Q: The target is an OmpA-like domain-containing protein from Eubacterium ramulus, possibly a single domain of it: MLDHPQNSVYVVGCTASATGKEDFCQTLSAARASAVVELLKNFGVPAEQMKAVGMGSRAPWHVPDLDASGHQIEEYAKQNRCVVILDTLDPEYGEVVASYF

The starting design is a 92-residue minibinder: SFSEIGLNEFIKFLSKASKNAKSAKEFKKLMEKKFKKFIDFLIEEVEEMEDLSEEEREEAEKEAKKMINLFAESMEILEEFAELLEELKKNN

Predicted starting complex, target first:
Amino acid sequence: MLDHPQNSVYVVGCTASATGKEDFCQTLSAARASAVVELLKNFGVPAEQMKAVGMGSRAPWHVPDLDASGHQIEEYAKQNRCVVILDTLDPEYGEVVASYF
Amino acid sequence: SFSEIGLNEFIKFLSKASKNAKSAKEFKKLMEKKFKKFIDFLIEEVEEMEDLSEEEREEAEKEAKKMINLFAESMEILEEFAELLEELKKNN
């Protein structure tokens, strides 16, 4: 029904929960995502196909990485320290990521 | 604040390495160079802070160590990503 950009991706930065307060996590994760966008440009991906965003520790794929005492579980925290590339039309996550813009 | 200053410089150094690299090997070299510069920046900022109590100085040093660790984590993520991109390019 509506025309959407085709072949576009979100480049989504993510942090572990213990990294800090959520606004700090959002800023850090956005910086990581922007850096990945710059790498992708250098490897030939057109800039107009990419939208960078930080979701901090609140991405929908975030794995709980604190134990019952609130201490970091490193195996899971390592999984959360990442950058994820996602089709902007992804039926599961596209709308929730778009809400961060 | 010290955290804001540190984060702003973190972002600048990360960006500079990412913009200038043409290969995964070059990216690792640039990131290590920027990491050393970032560490030196943080040490100098803590040393030049004035009118701090001992407790405030210790907290600033703790924050600097945290920022160094966060940069190292970001570096690892980006270096792995650069390696993946280079491998994908070879397989096309």

Where do they meet?

A: The target offers a largely helical, nonpolar surface running from Phe24 and Leu28 through Ala35 and Val36 to Leu39, Leu40 and Phe43, with Arg32, Arg81 and Asn42 as polar partners. The binder covers it mainly with its first and third helices. All structures and binding outcomes here are computed, not measured. Each candidate is built from and compared with the best design so far, the incumbent.

Q: What happens with leucine in place of Ile11 and phenylalanine in place of Met67?

A: Binder Ile11, in the first helix, rests on target Ala31, and Met67, in the third, on target Phe24. Predicted affinity is lower. Leu11 meets target Thr27 instead, Phe67 finds no lasting contact, and binder Leu70 loses target Leu28. The new shapes probably fit less well, though neither edit can be blamed alone.

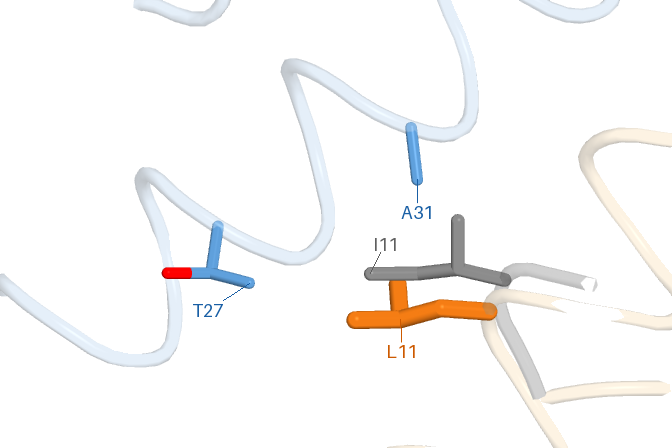
Leucine in place of Ile11 near target Thr27 and Ala31, with the old side chain gray, the new one orange and target residues blue. Dashes in these pictures mark polar contacts in a single prediction; the description keeps to bonds found in a majority of the models.

Q: What about leucine in place of Ala82?

A: This third-helix alanine only grazes target Leu39 and Phe43. The candidate is predicted to bind more weakly. Leu82 does pack against both, so added contact is not enough; its bulk may strain the surrounding fit.

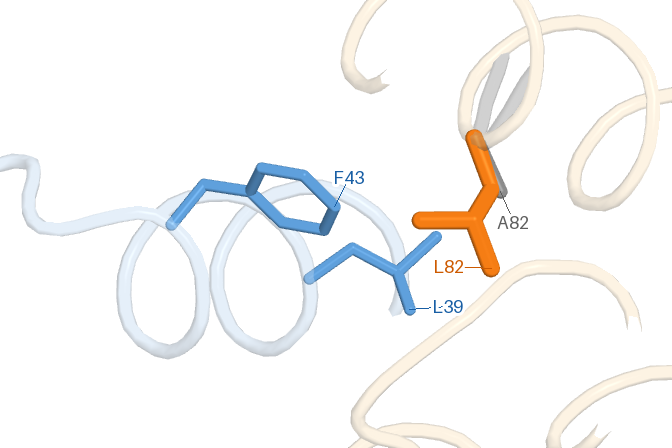
Leucine in place of Ala82, beside target Leu39 and Phe43.

Q: And lysine in place of Ala82?

A: The starting point is the same light touch on target Leu39 and Phe43. Predicted affinity is far lower, and no reliable bound arrangement emerges. A long, charged side chain probably suits this nonpolar patch poorly.

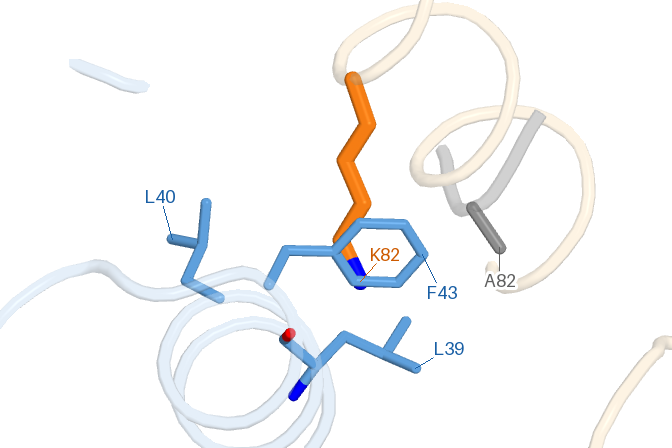
Lysine in place of Ala82, overlaid on the incumbent's pose by target Leu39, Leu40 and Phe43.

Q: How about aspartate in place of Ile77 with tyrosine in place of Leu85?

A: In the third helix, Ile77 lies against target Arg32, Arg81 and Cys82, and Leu85 against target Leu39, Leu40 and Phe43. The modelled interface deteriorates sharply, leaving the binder's placement uncertain. Both edits add polarity at packing positions, and either could be responsible.

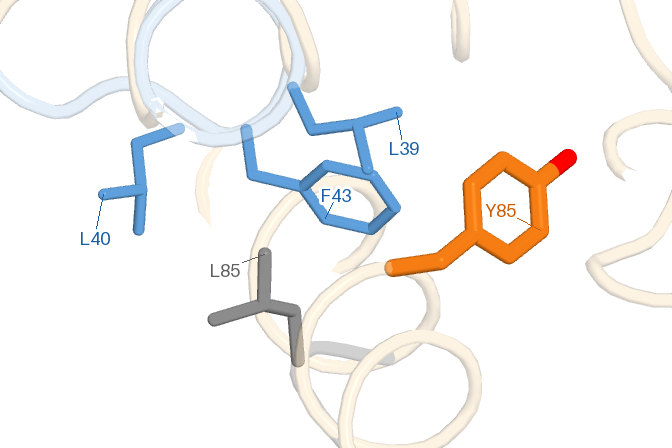
Tyrosine in place of Leu85, overlaid on the incumbent's pose by target Leu39, Leu40 and Phe43.

Q: What does threonine in place of Ile77 do alone?

A: It replaces the side chain lying on target Arg32, Arg81 and Cys82. The edit is predicted to be strongly deleterious, with no dependable contacts to inspect. Threonine is branched like isoleucine but smaller and polar, which suggests that nonpolar bulk matters even beside arginines, whose long stems offer a packing surface.

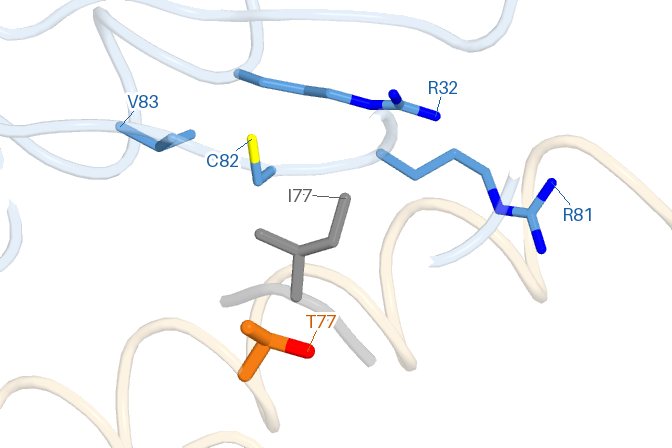
Threonine in place of Ile77, overlaid on the incumbent's pose by target Arg32, Arg81, Cys82 and Val83.

Q: And tryptophan in place of Asn20?

A: Asn20 ends the binder's first helix and just brushes target Asn42. Predicted affinity is lower. Tryptophan makes the same marginal contact, so the contacts do not explain the loss.

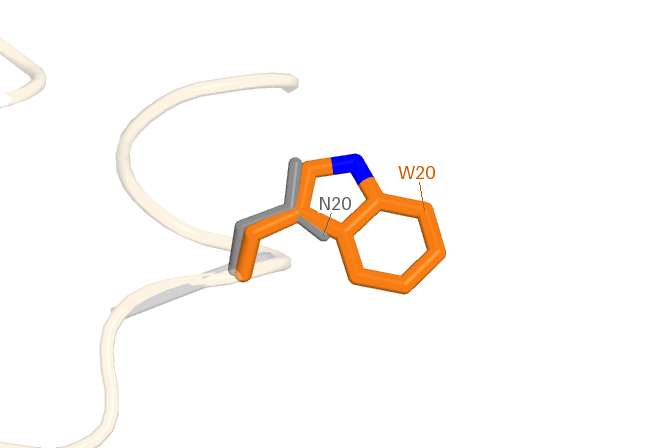
Tryptophan in place of Asn20, with no target residue near enough to draw.

Q: What of glutamate in place of Lys19 plus phenylalanine in place of Ser74?

A: First-helix Lys19 leans on target Glu38, and its backbone hydrogen-bonds to target Asn42. Third-helix Ser74 hydrogen-bonds to target Arg32. This candidate is predicted to bind far more weakly and cannot be placed reliably. Glutamate may repel target Glu38, while phenylalanine removes a hydroxyl and may crowd the interface; the effects are not separated.

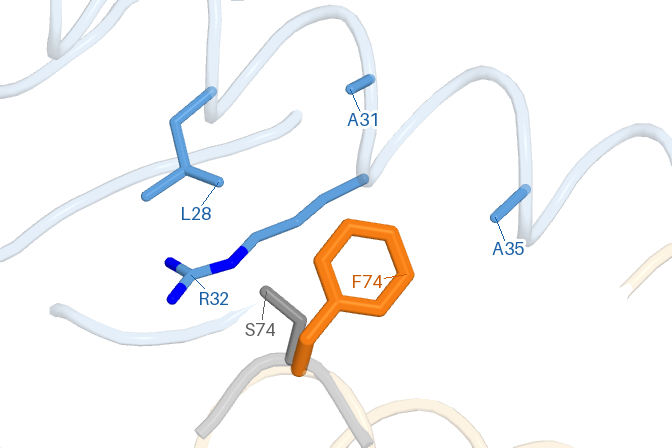
Phenylalanine in place of Ser74, among target Leu28, Ala31, Arg32 and Ala35.

Q: How does proline in place of Leu78 fare?

A: Leu78 covers target Ala35, Val36 and Leu39 from within the third helix. The modelled interface deteriorates severely, with no trustworthy pose. Proline lacks the backbone hydrogen a helix needs, so it may distort the helix as well as surrender packing.

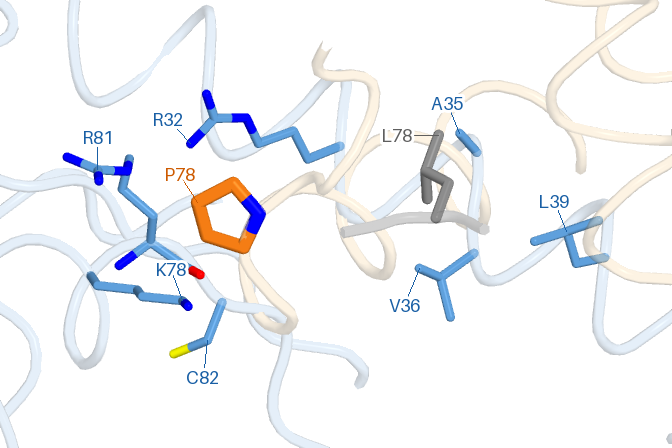
Proline in place of Leu78, overlaid on the incumbent's pose by target residues including Ala35, Val36 and Leu39.

Q: And glutamine in place of Glu9?

A: Glu9, in the first helix, has no persistent contact with the target. Predicted affinity is higher, and this candidate becomes the incumbent. Gln9 has no such contact either, so the contacts offer no explanation; removing a negative charge may help indirectly.

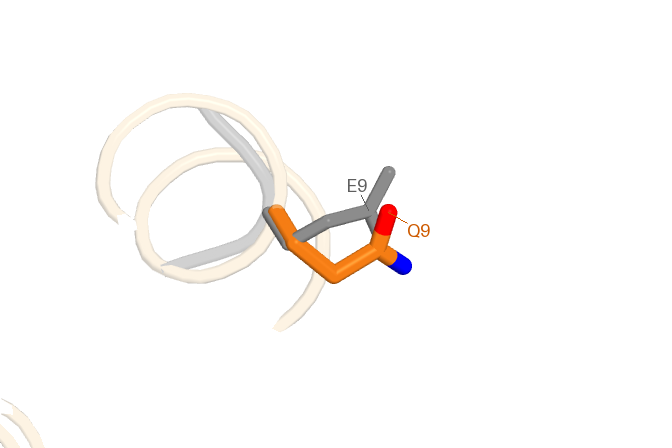
Glutamine in place of Glu9, with no target residue near enough to draw.

Q: What about aspartate in place of Leu78 with isoleucine in place of Lys89?

A: Leu78 sits on target Ala35, Val36 and Leu39, while Lys89, late in the same helix, skims target Phe43. The pair is predicted to be highly deleterious, and the bound geometry is uncertain. Burying a charge at binder position 78 is a plausible cause, but it is not isolated.

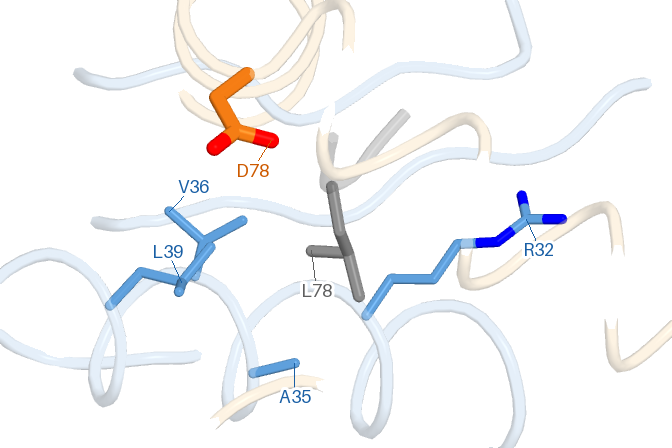
Aspartate in place of Leu78, overlaid on the incumbent's pose by target Arg32, Ala35, Val36 and Leu39.

Q: What comes of leucine in place of Ser15 and methionine in place of Leu85?

A: First-helix Ser15 has no regular target partner, and Leu85 touches target Leu39, Leu40 and Phe43. The candidate is predicted to bind more tightly, so both edits join Gln9 in the incumbent. Leu15 reaches target Ser34 and Ala35, while Met85 keeps target Leu40 and Phe43 but loses Leu39. The added first-helix packing may explain the gain, though flexible methionine could also contribute.

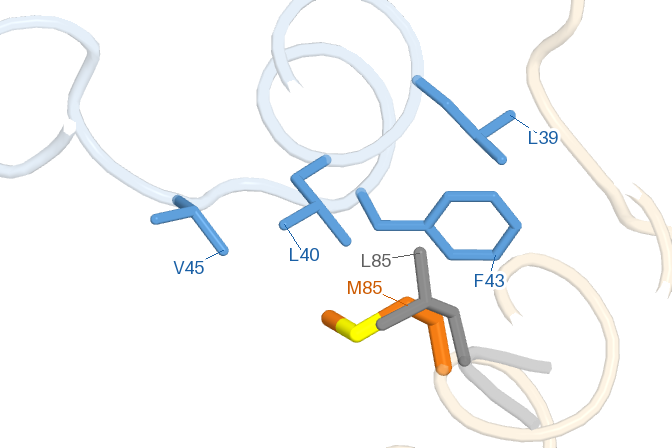
Methionine in place of Leu85, beside target Leu39, Leu40, Phe43 and Val45.

Q: And aspartate in place of Ser74?

A: The serine hydrogen-bonds to target Arg32. Predicted affinity is much lower, without a convincing pose. A salt bridge might seem attractive here, but the spot may have room only for a small, uncharged group, which would also fit the candidate carrying Phe74.

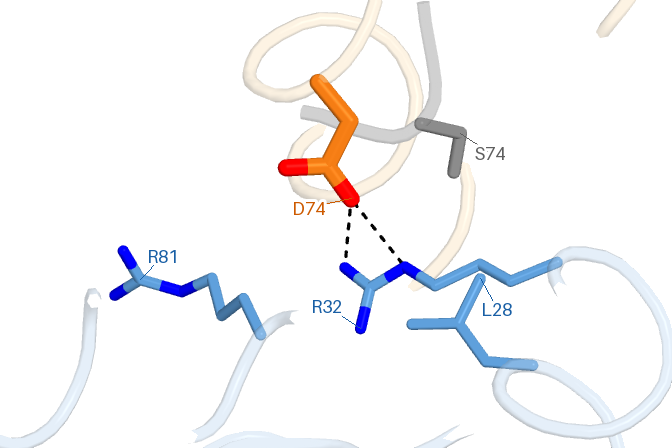
Aspartate in place of Ser74, near target Leu28, Arg32 and Arg81.

Q: How about arginine in place of Met75?

A: Met75, in the third helix, makes no sustained target contact. The modelled interface deteriorates greatly, and the binder has no clear placement. Lost contacts cannot explain this; methionine may support the binder's own core, where a charge would be disruptive.

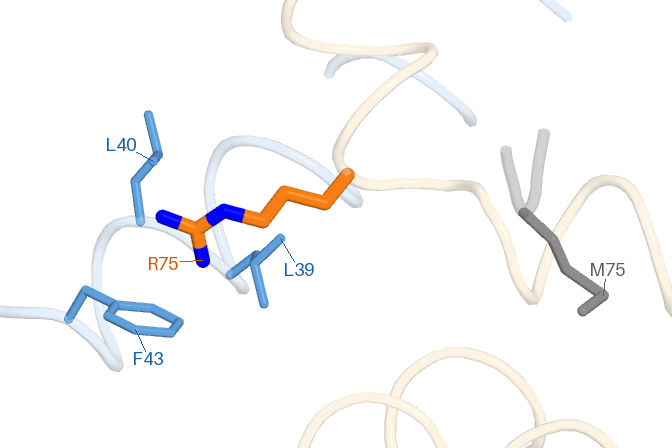
Arginine in place of Met75, overlaid on the incumbent's pose with target Leu39, Leu40 and Phe43.

Q: What does isoleucine in place of Leu70 do?

A: Third-helix Leu70 nestles against target Phe24 and Leu28. The edit is predicted to be roughly neutral, and the incumbent keeps leucine. Ile70 holds both contacts, probably because its size and nonpolar character are similar.

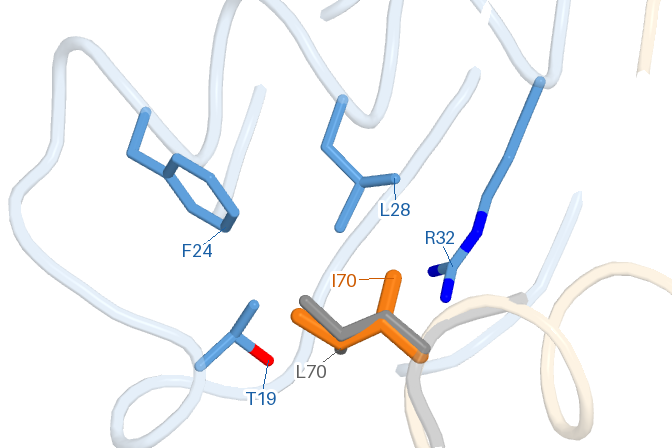
Isoleucine in place of Leu70, near target Thr19, Phe24, Leu28 and Arg32.

Q: And serine in place of Leu70?

A: The same contacts with target Phe24 and Leu28 are involved. This candidate is predicted to bind much more weakly, with no reliable complex. Unlike isoleucine, serine is presumably too small and polar to cover that patch.

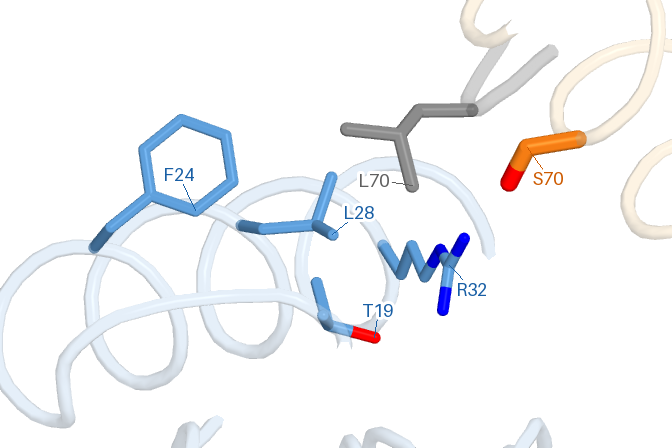
Serine in place of Leu70, overlaid on the incumbent's pose by target Thr19, Phe24, Leu28 and Arg32.

Q: What about phenylalanine in place of Ala21?

A: Ala21 lies in the loop after the binder's first helix, its backbone hydrogen-bonded to target Asn42. Predicted affinity is far lower, and the pose is unresolved. That bond needs no particular side chain, so the large ring may instead disturb the turn that positions it.

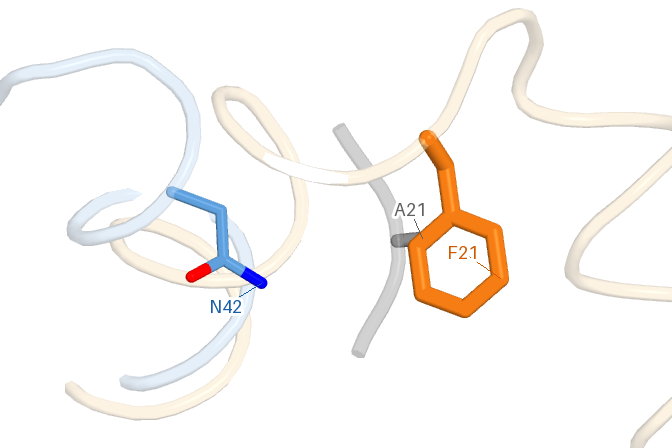
Phenylalanine in place of Ala21, overlaid on the incumbent's pose by target Asn42.

Q: How does glutamate in place of Ala82 fare?

A: In the present incumbent, Ala82 rests against target Leu39. The edit is predicted to be strongly deleterious and yields no credible placement. Taken with leucine and lysine, it suggests that bulk is costly here and charged bulk more so.

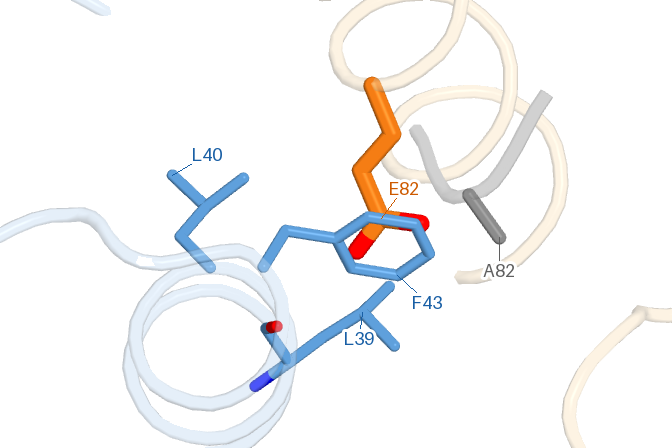
Glutamate in place of Ala82, overlaid on the incumbent's pose by target Leu39, Leu40 and Phe43.

Q: And glutamine in place of both Glu73 and Lys89?

A: Third-helix Glu73 forms salt bridges with target Arg32 and Arg81 and packs against the latter; Lys89 now has no stable target contact. The modelled interface deteriorates drastically, leaving new contacts uncertain. Neutral glutamine cannot form salt bridges, the likeliest cause, although the other edit may contribute.

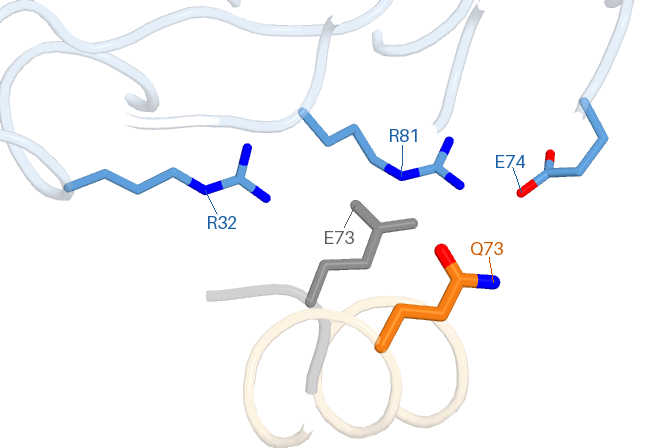
Glutamine in place of Glu73, overlaid on the incumbent's pose by target Arg32, Glu74 and Arg81.

Q: What happens with glutamate in place of Met67?

A: Met67 lies against target Phe24. Predicted affinity is much lower, with no well-defined complex. A carboxylate is probably a poor substitute for a pliable nonpolar chain against an aromatic ring.

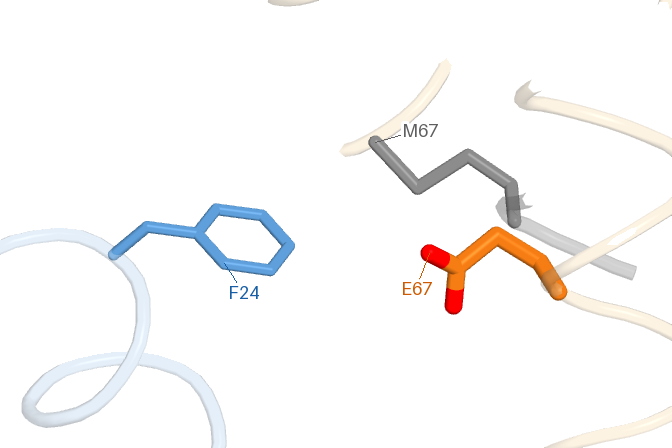
Glutamate in place of Met67, overlaid on the incumbent's pose by target Phe24.

Q: Which design comes out best overall?

A: It carries glutamine in place of Glu9, leucine in place of Ser15 and methionine in place of Leu85. Its predicted affinity is higher than the starting design's, and its interface is modelled with confidence.

Its sequence is: SFSEIGLNQFIKFLLKASKNAKSAKEFKKLMEKKFKKFIDFLIEEVEEMEDLSEEEREEAEKEAKKMINLFAESMEILEEFAELMEELKKNN

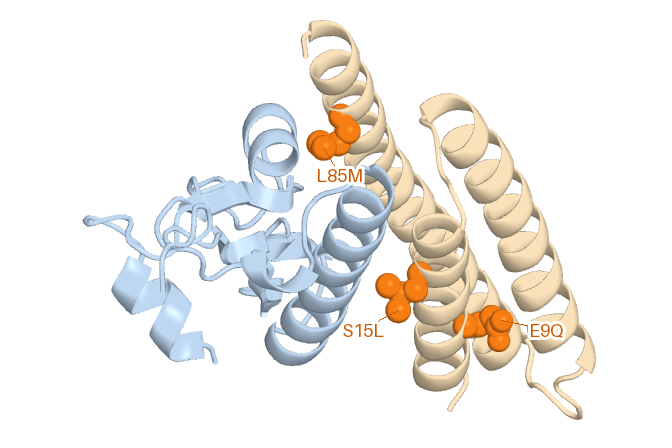
The whole final complex, with the target pale blue, the binder pale orange and side chains that differ from the start as orange spheres.

Q: So what does this target want from a binder?

A: The predictions favor a nonpolar stripe along the binder's third helix: Met67 on target Phe24, leucine or isoleucine at 70 on target Phe24 and Leu28, Ile77 against the target's arginines, Leu78 on target Ala35 and Val36, and methionine or leucine at 85 on target Leu40 and Phe43. Binder Phe81 extends the modelled stripe, though no edit tests it. The first helix adds packing through Leu7, Phe10, Ile11, Leu14 and Leu15, the last favored in combination with Met85.

For polar contacts, they favor an acidic binder Glu73 facing target Arg32 and Arg81, a small neutral Ser74 beside it, and a binder backbone at positions 18 to 21 shaped to hydrogen-bond with target Asn42.

They disfavor charged or small polar residues in the nonpolar stripe, proline within the third helix, and bulk at binder Ala21 or Ala82. They also favor keeping binder Met75 and Gln9, which appear to matter without steadily touching the target.